User: What chemical problem does this site on 6-carboxy-5,6,7,8-tetrahydropterin synthase, from Pseudomonadota, pose for a nanobody?

Target sequence: MFGLTVRDQMMVTHSLNGDVFGPAQKLHGTTYVVDVTFERHQLDKNDLIVEADLAVQLLREVLGEFDMQNLDERLEFEGRNTTTEFMAGVVFERMANAVRQGRLGDSGKGLSSLRVTLSGSQVVWATYHAGI

Starting nanobody: EVQLVESGGGLVQPGGSLTLSCAASGFNLSFYPMAWYRQAPGKKRELVAGIASGGRTVYDDSVKGRFTISRDNAKNSVYLQMNSLRAEDTAVYYCARALSDFSESSVDVWGQGTLVTVSS

Predicted structure:
């Protein structure tokens, strides 16, 4: 399987609910480094996975929804903890929906799966990986 | 592929109960608000109930106290418990995936619908 990874980042503030989160229960800032890997079994007619400039632009647009925002204020996340794991799934779903809508052109139709990794620190990161 | 499949519709007498089920496939339901809509003959499709990804619910005034929406993220499913059914509840019921809120413009995936008929 072929994979192309694009990377960007977003800065958010949030708080997590529950004793297990310790200091993260207080409002704090997190910079997430976000890697999205586009995966396919066969290269397209140009021997590409997808057009890289389109993939970079799409990731920027998706992260732009959250960048510089307090995630606690978003109604869509009400009742959820915006953990690294959860946000990896959220970014995955935004990216997958955009791909299904044709935002990566005809070559994006040949993608089989996405892998999204969020790193909020240098030592721990979370991944969500699924078919599209 | 992304799909929503409703089940549980049927014929029921006034005052009766039904449970509608919606099985989701091709996506992780836990990231989305979900809703039930209904459309009676000759009427516009209207929101019946919505449930946010975190579990908060909203209801149309006509069904409050009689209908309960719930979700089971482990089964990738949404349910509508309908009690004290009335003739005006007769409609095709649609499961819906929403992107952010419960407005119809926020819905991007619809099921095919299940018919509920309330008559004596």
């Amino acid at each position: 399987m072929f994979g192309l990874t694009v990377r960007d980042q977003m800065m958010v503030t949030h708080s997590l609910n529950g004793d297990v989160f310790g200091p993260a229960q207080k409002l704090h800032g997190t910079t997430y480094v976000v890697d999205v890997t586009f995966e396919r079994h066969q290269l397209d007619k140009n021997d590409l996975i997808v057009e890289a400039d389109l993939a970079v632009q799409l990731l920027r647009e998706v992260l732009g929804e959250f960048d510089m925002q307090n995630l606690d204020e978003r109604l869509e996340f009400e009742g959820r903890n915006t953990t690294t794991e959860f946000m990896a799934g959220v970014v995955f779903e935004r990216m997958a929906n955009a791909v299904r809508q044709g935002r990566l052109g005809d070559s994006g139709k040949g993608l089989s799966s996405l892998r999204v990794t969020l790193s909020g620190s240098q030592v721990v990161w979370a991944t969500y990986h699924a078919g599209i | 592929e992304v799909q929503l499949v409703e089940s549980g519709g049927g014929l029921v007498q006034p005052g009766g109960s039904l449970t509608l089920s919606c099985a989701a496939s091709g996506f992780n339901l836990s990231f989305y608000p979900m809703a039930w809509y209904r459309q009676a003959p000759g009427k516009k499709r209207e929101l019946v109930a919505g449930i946010a990804s975190g579990g908060r619910t909203v209801y149309d005034d006509s069904v409050k106290g009689r209908f309960t929406i719930s979700r089971d993220n482990a089964k990738n499913s949404v349910y509508l418990q309908m009690n004290s059914l009335r003739a005006e509840d007769t409609a095709v019921y649609y499961c819906a995936r929403a992107l952010s809120d419960f407005s119809e413009s926020s819905v991007d995936v619809w099921g095919q619908g299940t018919l509920v008929t309330v008559s004596s």

Model: The binder must cover nonpolar patches while satisfying the charged and polar groups around them. The target's helical surface mixes F86, G89 and V90 with E93, R94, N97 and R100, beside Y128 on a strand. A loop adds L75, E76, E78, G79 and R80.

In the starting binder, F31 of CDR1 lies against target F86, G89, V90, E93 and Y128, with hydrogen bonds around it, while CDR2 meets the loop. All structures and binding changes here are computed predictions, not measurements. Numbering is sequential along each chain, not by an antibody scheme.

User: Each trial is compared with the best design so far, the parent sequence. After the G54R substitution, does predicted binding go down?

Model: Yes, it goes down sharply. Binder G54, in CDR2, grazes target E78, G79 and R80, and with arginine there is no reliable bound arrangement. A long cation may fit poorly so near the loop and its own arginine.

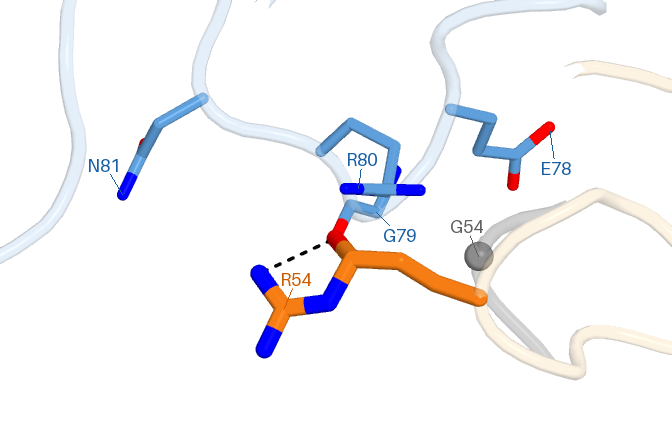
G54R beside target E78, G79 and R80, with the old residue gray, the new one orange and the target blue. Each close-up shows one of several predicted models, with close polar atoms joined by dashes; the text counts only contacts that most of the models share.

User: Is the variant with R56S and R97Q a stronger binder?

Model: No, it is predicted to be much weaker. In the parent, CDR2's R56 forms a salt bridge with target E78, and CDR3's R97 hydrogen-bonds to target N97. The variant cannot be placed with confidence. Removing two positive charges near an acidic surface plausibly hurts, but their effects cannot be separated.

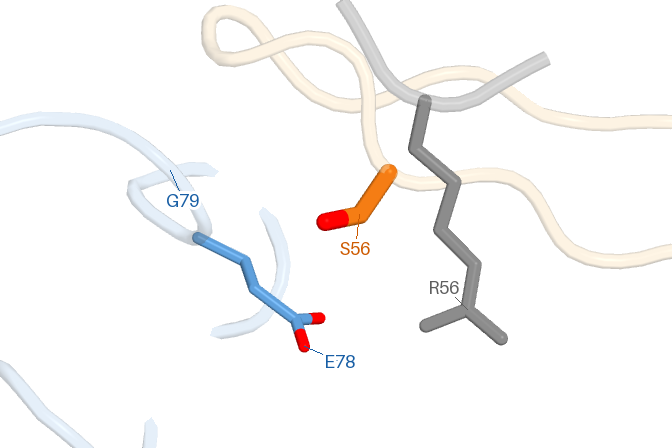
R56S beside target E78 and G79.

User: How should S53D with R97P rank against the parent sequence?

Model: Far below it in predicted binding. Binder S53, in CDR2, hydrogen-bonds to the backbone of target E76, and binder R97 to target N97; the new contacts are uncertain. Aspartate brings negative charge toward glutamates, while proline restricts the backbone and lacks a hydrogen-bond donor. Either could be responsible.

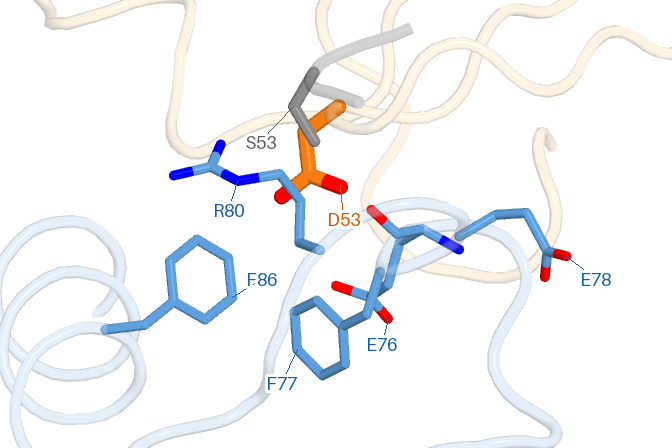
S53D beside target E76, E78 and R80.

User: Does the P33H variant retain less affinity than the parent?

Model: No, it is predicted to hold much more. Binder P33, in CDR1, makes no consistent contact, whereas histidine hydrogen-bonds to the backbone of target L75 and rests against E76. Its ring offers both a flat surface and polar nitrogens, which seems to suit this loop. P33H is carried forward.

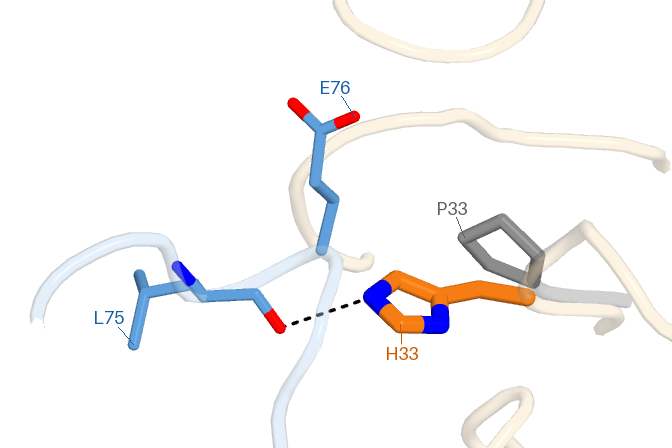
P33H beside target L75 and E76.

User: After S53D and R97I, does binding go down?

Model: Yes, predicted binding falls steeply. The parent's hydrogen bonds from S53 to target E76 and from R97 to target N97 give way to an unresolved interface. Aspartate may again be repelled, and isoleucine has no polar group to replace arginine's, but neither is tested alone.

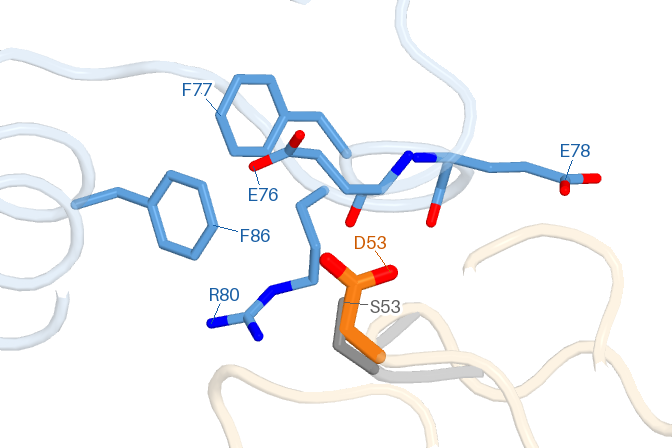
S53D, with the variant laid onto the earlier design's pose, beside target E76, E78 and R80.

User: Does N28T with S53I make a stronger binder?

Model: No, a far weaker one is predicted, with no dependable placement. Binder N28, in CDR1, hydrogen-bonds to target Y128 and, through its own backbone, to E93. Threonine has a shorter polar reach, and isoleucine removes the hydroxyl that meets the backbone of target E76. Both changes may contribute.

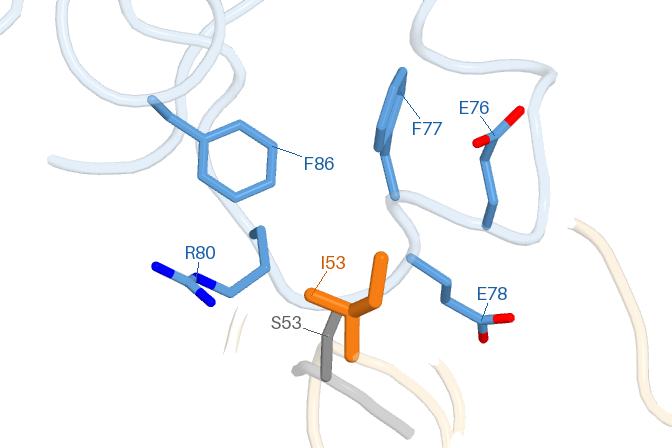
S53I beside target E76, E78 and R80.

User: Where does S53D with L99F rank?

Model: Far below the parent in modelled binding. Binder L99, in CDR3, leans on target R94, while S53 bonds to the target loop. The variant's contacts are uncertain. Every trial containing S53D has fared badly, which casts suspicion on it, although phenylalanine's bulk could also matter here.

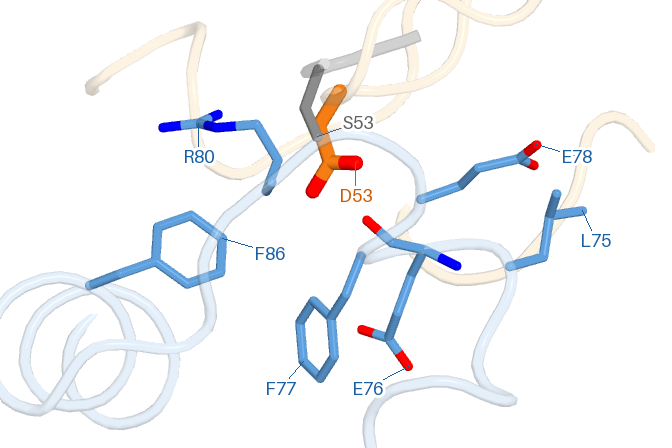
S53D beside target L75, E76, E78 and R80.

User: Does the A52F variant retain less affinity?

Model: Yes, much less is predicted. Binder A52, in CDR2, has no lasting target contact, while phenylalanine reaches target L75. An aromatic ring against leucine is ordinarily favorable, so the contacts do not explain the loss.

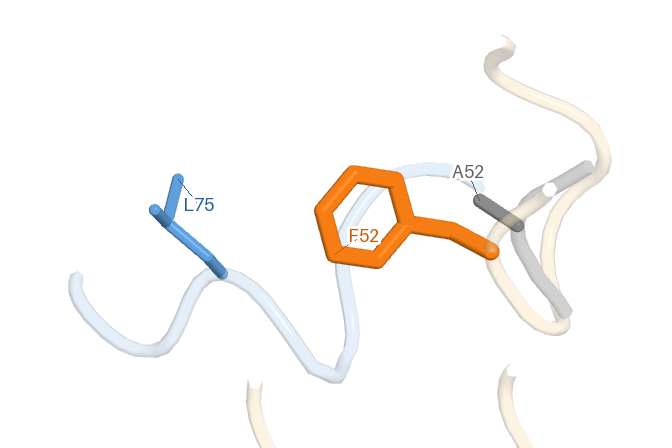
A52F beside target L75.

User: After G54F, does binding go down?

Model: Yes, the predicted drop is large. Glycine's light contact with target E78, G79 and R80 gives way to an uncertain pose. Since a neutral ring fares badly just as arginine does, size or backbone flexibility seems a likelier cause than charge alone.

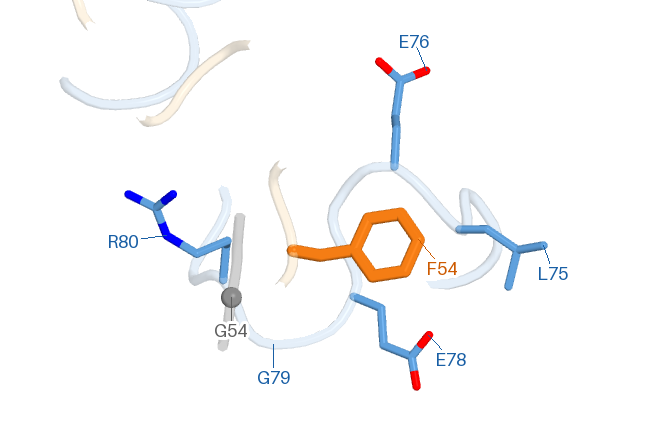
G54F beside target E78, G79 and R80.

User: Is the variant with Y32F and R56K stronger?

Model: No, it is predicted to bind far more weakly, without a settled pose. Binder Y32, in CDR1, lies against target E93 and hydrogen-bonds to E93 and N97; phenylalanine lacks its hydroxyl. Lysine keeps R56's charge but loses the broad guanidinium group that pairs with target E78. Either seemingly conservative substitution could be costly.

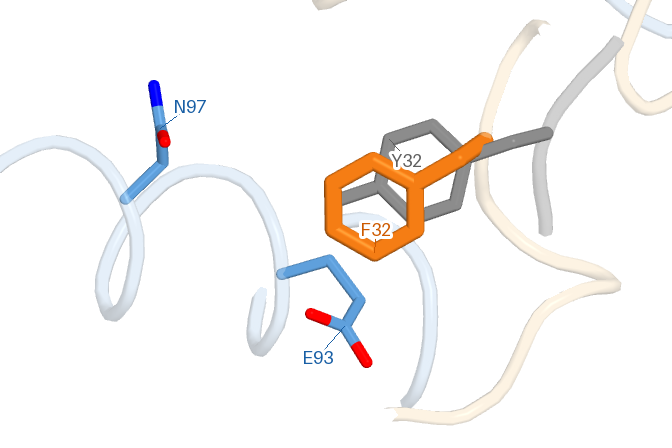
Y32F beside target E93 and N97.

User: How should A52F with S100G rank against the parent sequence?

Model: Above it in predicted binding, and both are carried forward. Unlike alanine, binder F52 presses against target L75 and E78. In CDR3, S100 brushes target L75 and E76, and glycine brushes only L75. Binder H33 gains a hydrogen bond to the backbone of target E76, and binder G54 a backbone-to-backbone bond with target E78, though binder R56 loses its packing there.

A52F alone does badly on this same parent, so glycine may supply room or flexibility that lets the ring settle. S100G alone is untested.

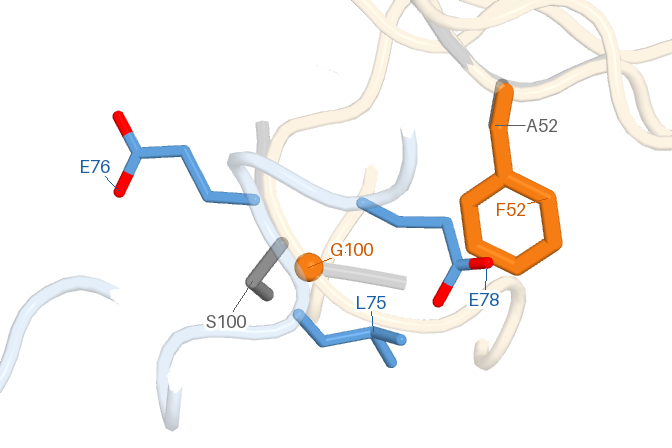
A52F and S100G beside target L75, E76 and E78.

User: Does N28T with F52G retain less affinity?

Model: Yes, far less by prediction. In the parent, N28 bonds to target E93 and Y128, and F52 covers target L75 and E78. The variant has no trustworthy pose. Shortening a polar side chain and removing a ring may loosen both regions, in unknown proportions.

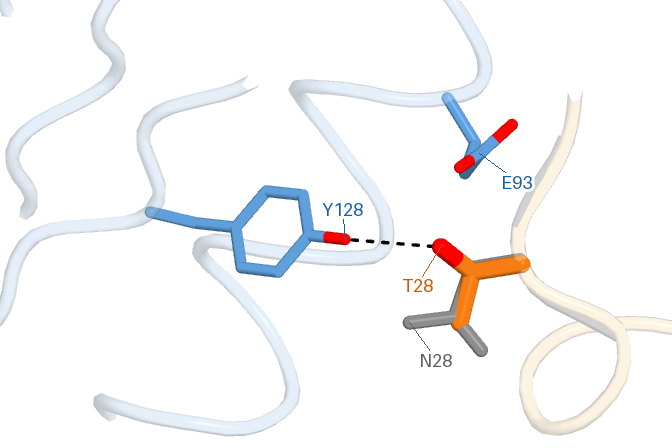
N28T beside target E93 and Y128.

User: After Y32V, does binding go down?

Model: Yes, computed binding falls greatly. Valine still touches target E93 but loses tyrosine's hydrogen bonds to E93 and N97. Nearby, binder G26 and N28 lose their backbone bonds to target R100 and E93, and binder F31 leaves target V90. New loop contacts from binder H33, F52 and R56 do not compensate, suggesting that tyrosine helps seat CDR1 on the helix.

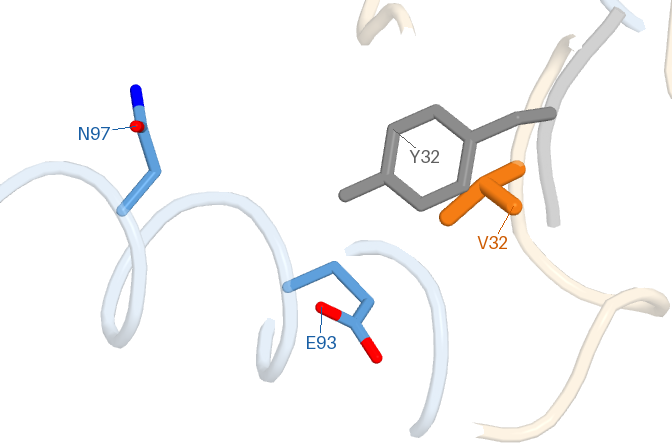
Y32V beside target E93 and N97.

User: Is the D101F variant a stronger binder?

Model: No, it is predicted to be much weaker. Binder D101, in CDR3, only skims target L75. Phenylalanine packs against that leucine, but binder F52 loses contact with target E78. The two rings may compete for space around the loop.

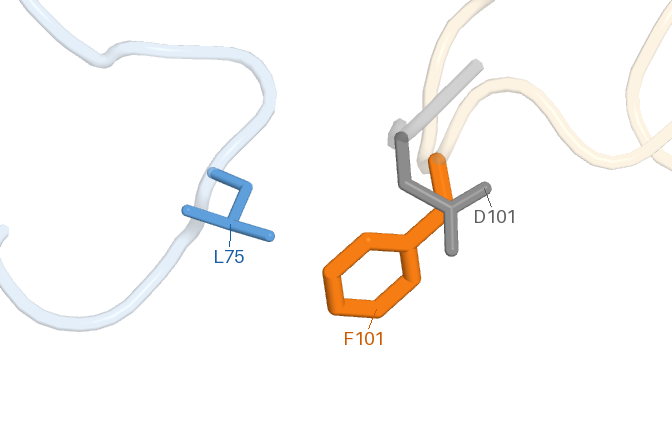
D101F beside target L75.

User: How does F27K rank against the parent?

Model: Below it in predicted binding. Binder F27, in CDR1, hardly contacts target E93, while lysine forms a salt bridge with it. The pose shifts, adding CDR2 contacts with the loop but breaking those of binder V2 and G26 with target R100, and binder N28's backbone bond to target E93. The new ion pair apparently does not repay that rearrangement.

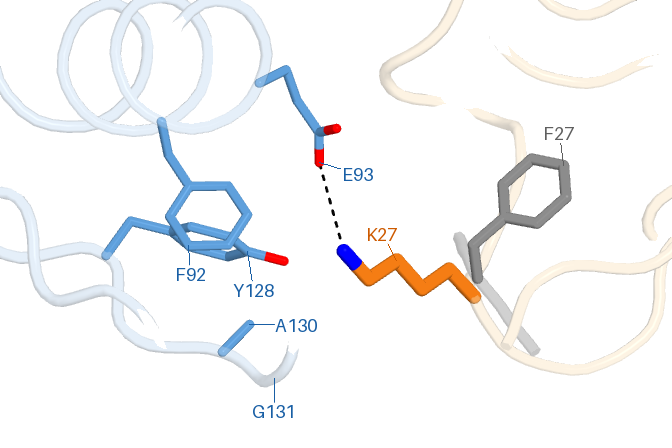
F27K, with the old binder laid onto the new pose, beside target F92, E93 and Y128.

User: On the present parent, does G54R retain less affinity?

Model: Yes, much less is expected. Here glycine shares a backbone hydrogen bond with target E78. Arginine instead bonds to the backbone of target G79 and lies against G79 and R80, bringing two positive charges close. Binder N28 also loses its bond to target E93. Repulsion may add to the cost of replacing glycine.

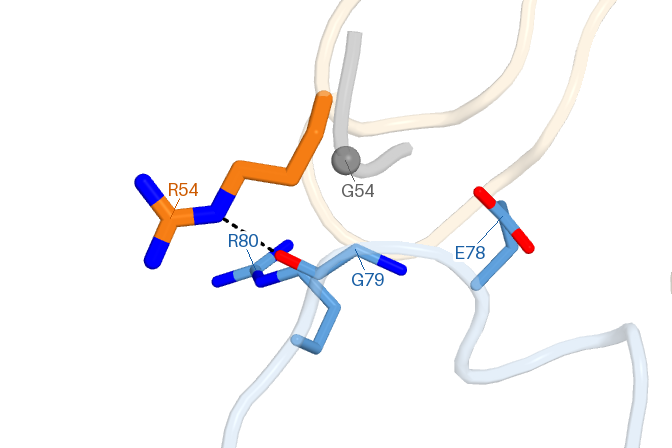
G54R beside target E78, G79 and R80.

User: After A98T, does binding go down?

Model: No, predicted binding goes up, and A98T joins the parent sequence. Neither residue at this CDR3 position contacts the target steadily, and binder H33 loses its bond to the backbone of target E76, so the contacts do not explain the gain. Threonine's branched side chain might influence the shape of CDR3.

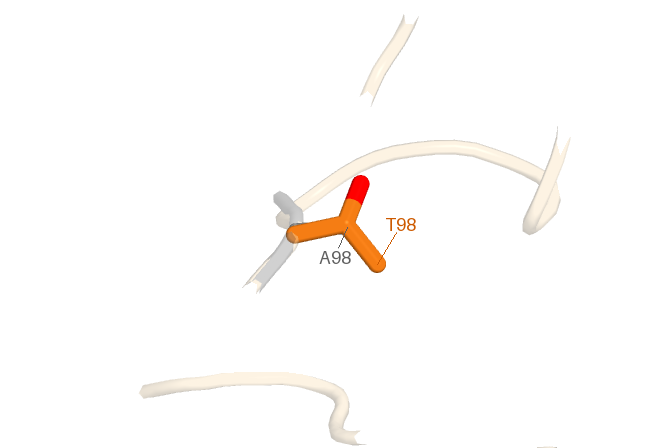
A98T, with no target residue close enough to be drawn.

User: Is the G54N variant a stronger binder?

Model: No, it is predicted to be weaker. In this parent, glycine just grazes target E78, G79 and R80. Asparagine rests on target G79, and binder S53 gains a hydrogen bond to target R80. Even a modest polar side chain loses despite added contacts, which again suggests a need for glycine's size or flexibility.

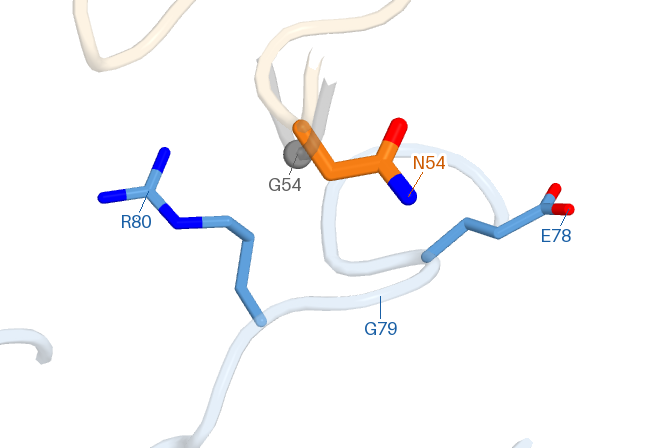
G54N beside target E78, G79 and R80.

User: Which design is best overall, and what does this target want from a binder?

Model: The best carries P33H, A52F, A98T and S100G. Its predicted binding is far better than the starting design's, and its interface is modelled with confidence.

Final sequence: EVQLVESGGGLVQPGGSLTLSCAASGFNLSFYHMAWYRQAPGKKRELVAGIFSGGRTVYDDSVKGRFTISRDNAKNSVYLQMNSLRAEDTAVYYCARTLGDFSESSVDVWGQGTLVTVSS

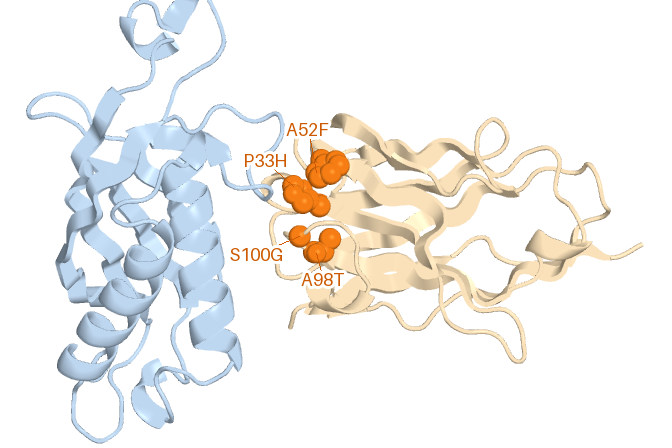
The whole final complex, with the target pale blue, the binder pale orange and the side chains that differ from the start as orange spheres.

The predictions favor a CDR1 that combines aromatic packing with hydrogen bonds. Binder F31 covers the patch around target F86 and V90, binder Y32 offers a hydroxyl to target E93 and N97, and binder N28 bonds to target E93 and Y128. Binder V2 and G26 hold target R100.

At the target loop, they favor histidine at binder position 33 against L75 and E76, arginine at 56 paired with E78, and glycine at 54, with binder L99 also resting on target E76. Phenylalanine at 52 is favored only alongside glycine at 100, and threonine at 98 helps without steady contact.

They disfavor every side chain tried at binder position 54, valine at 32, lysine at 27 and an extra ring at 101. Replacing binder N28, S53, R56 or R97 also looks risky, though that evidence comes only from paired substitutions. An added contact is often predicted to cost more than it gains when it disturbs those already in place.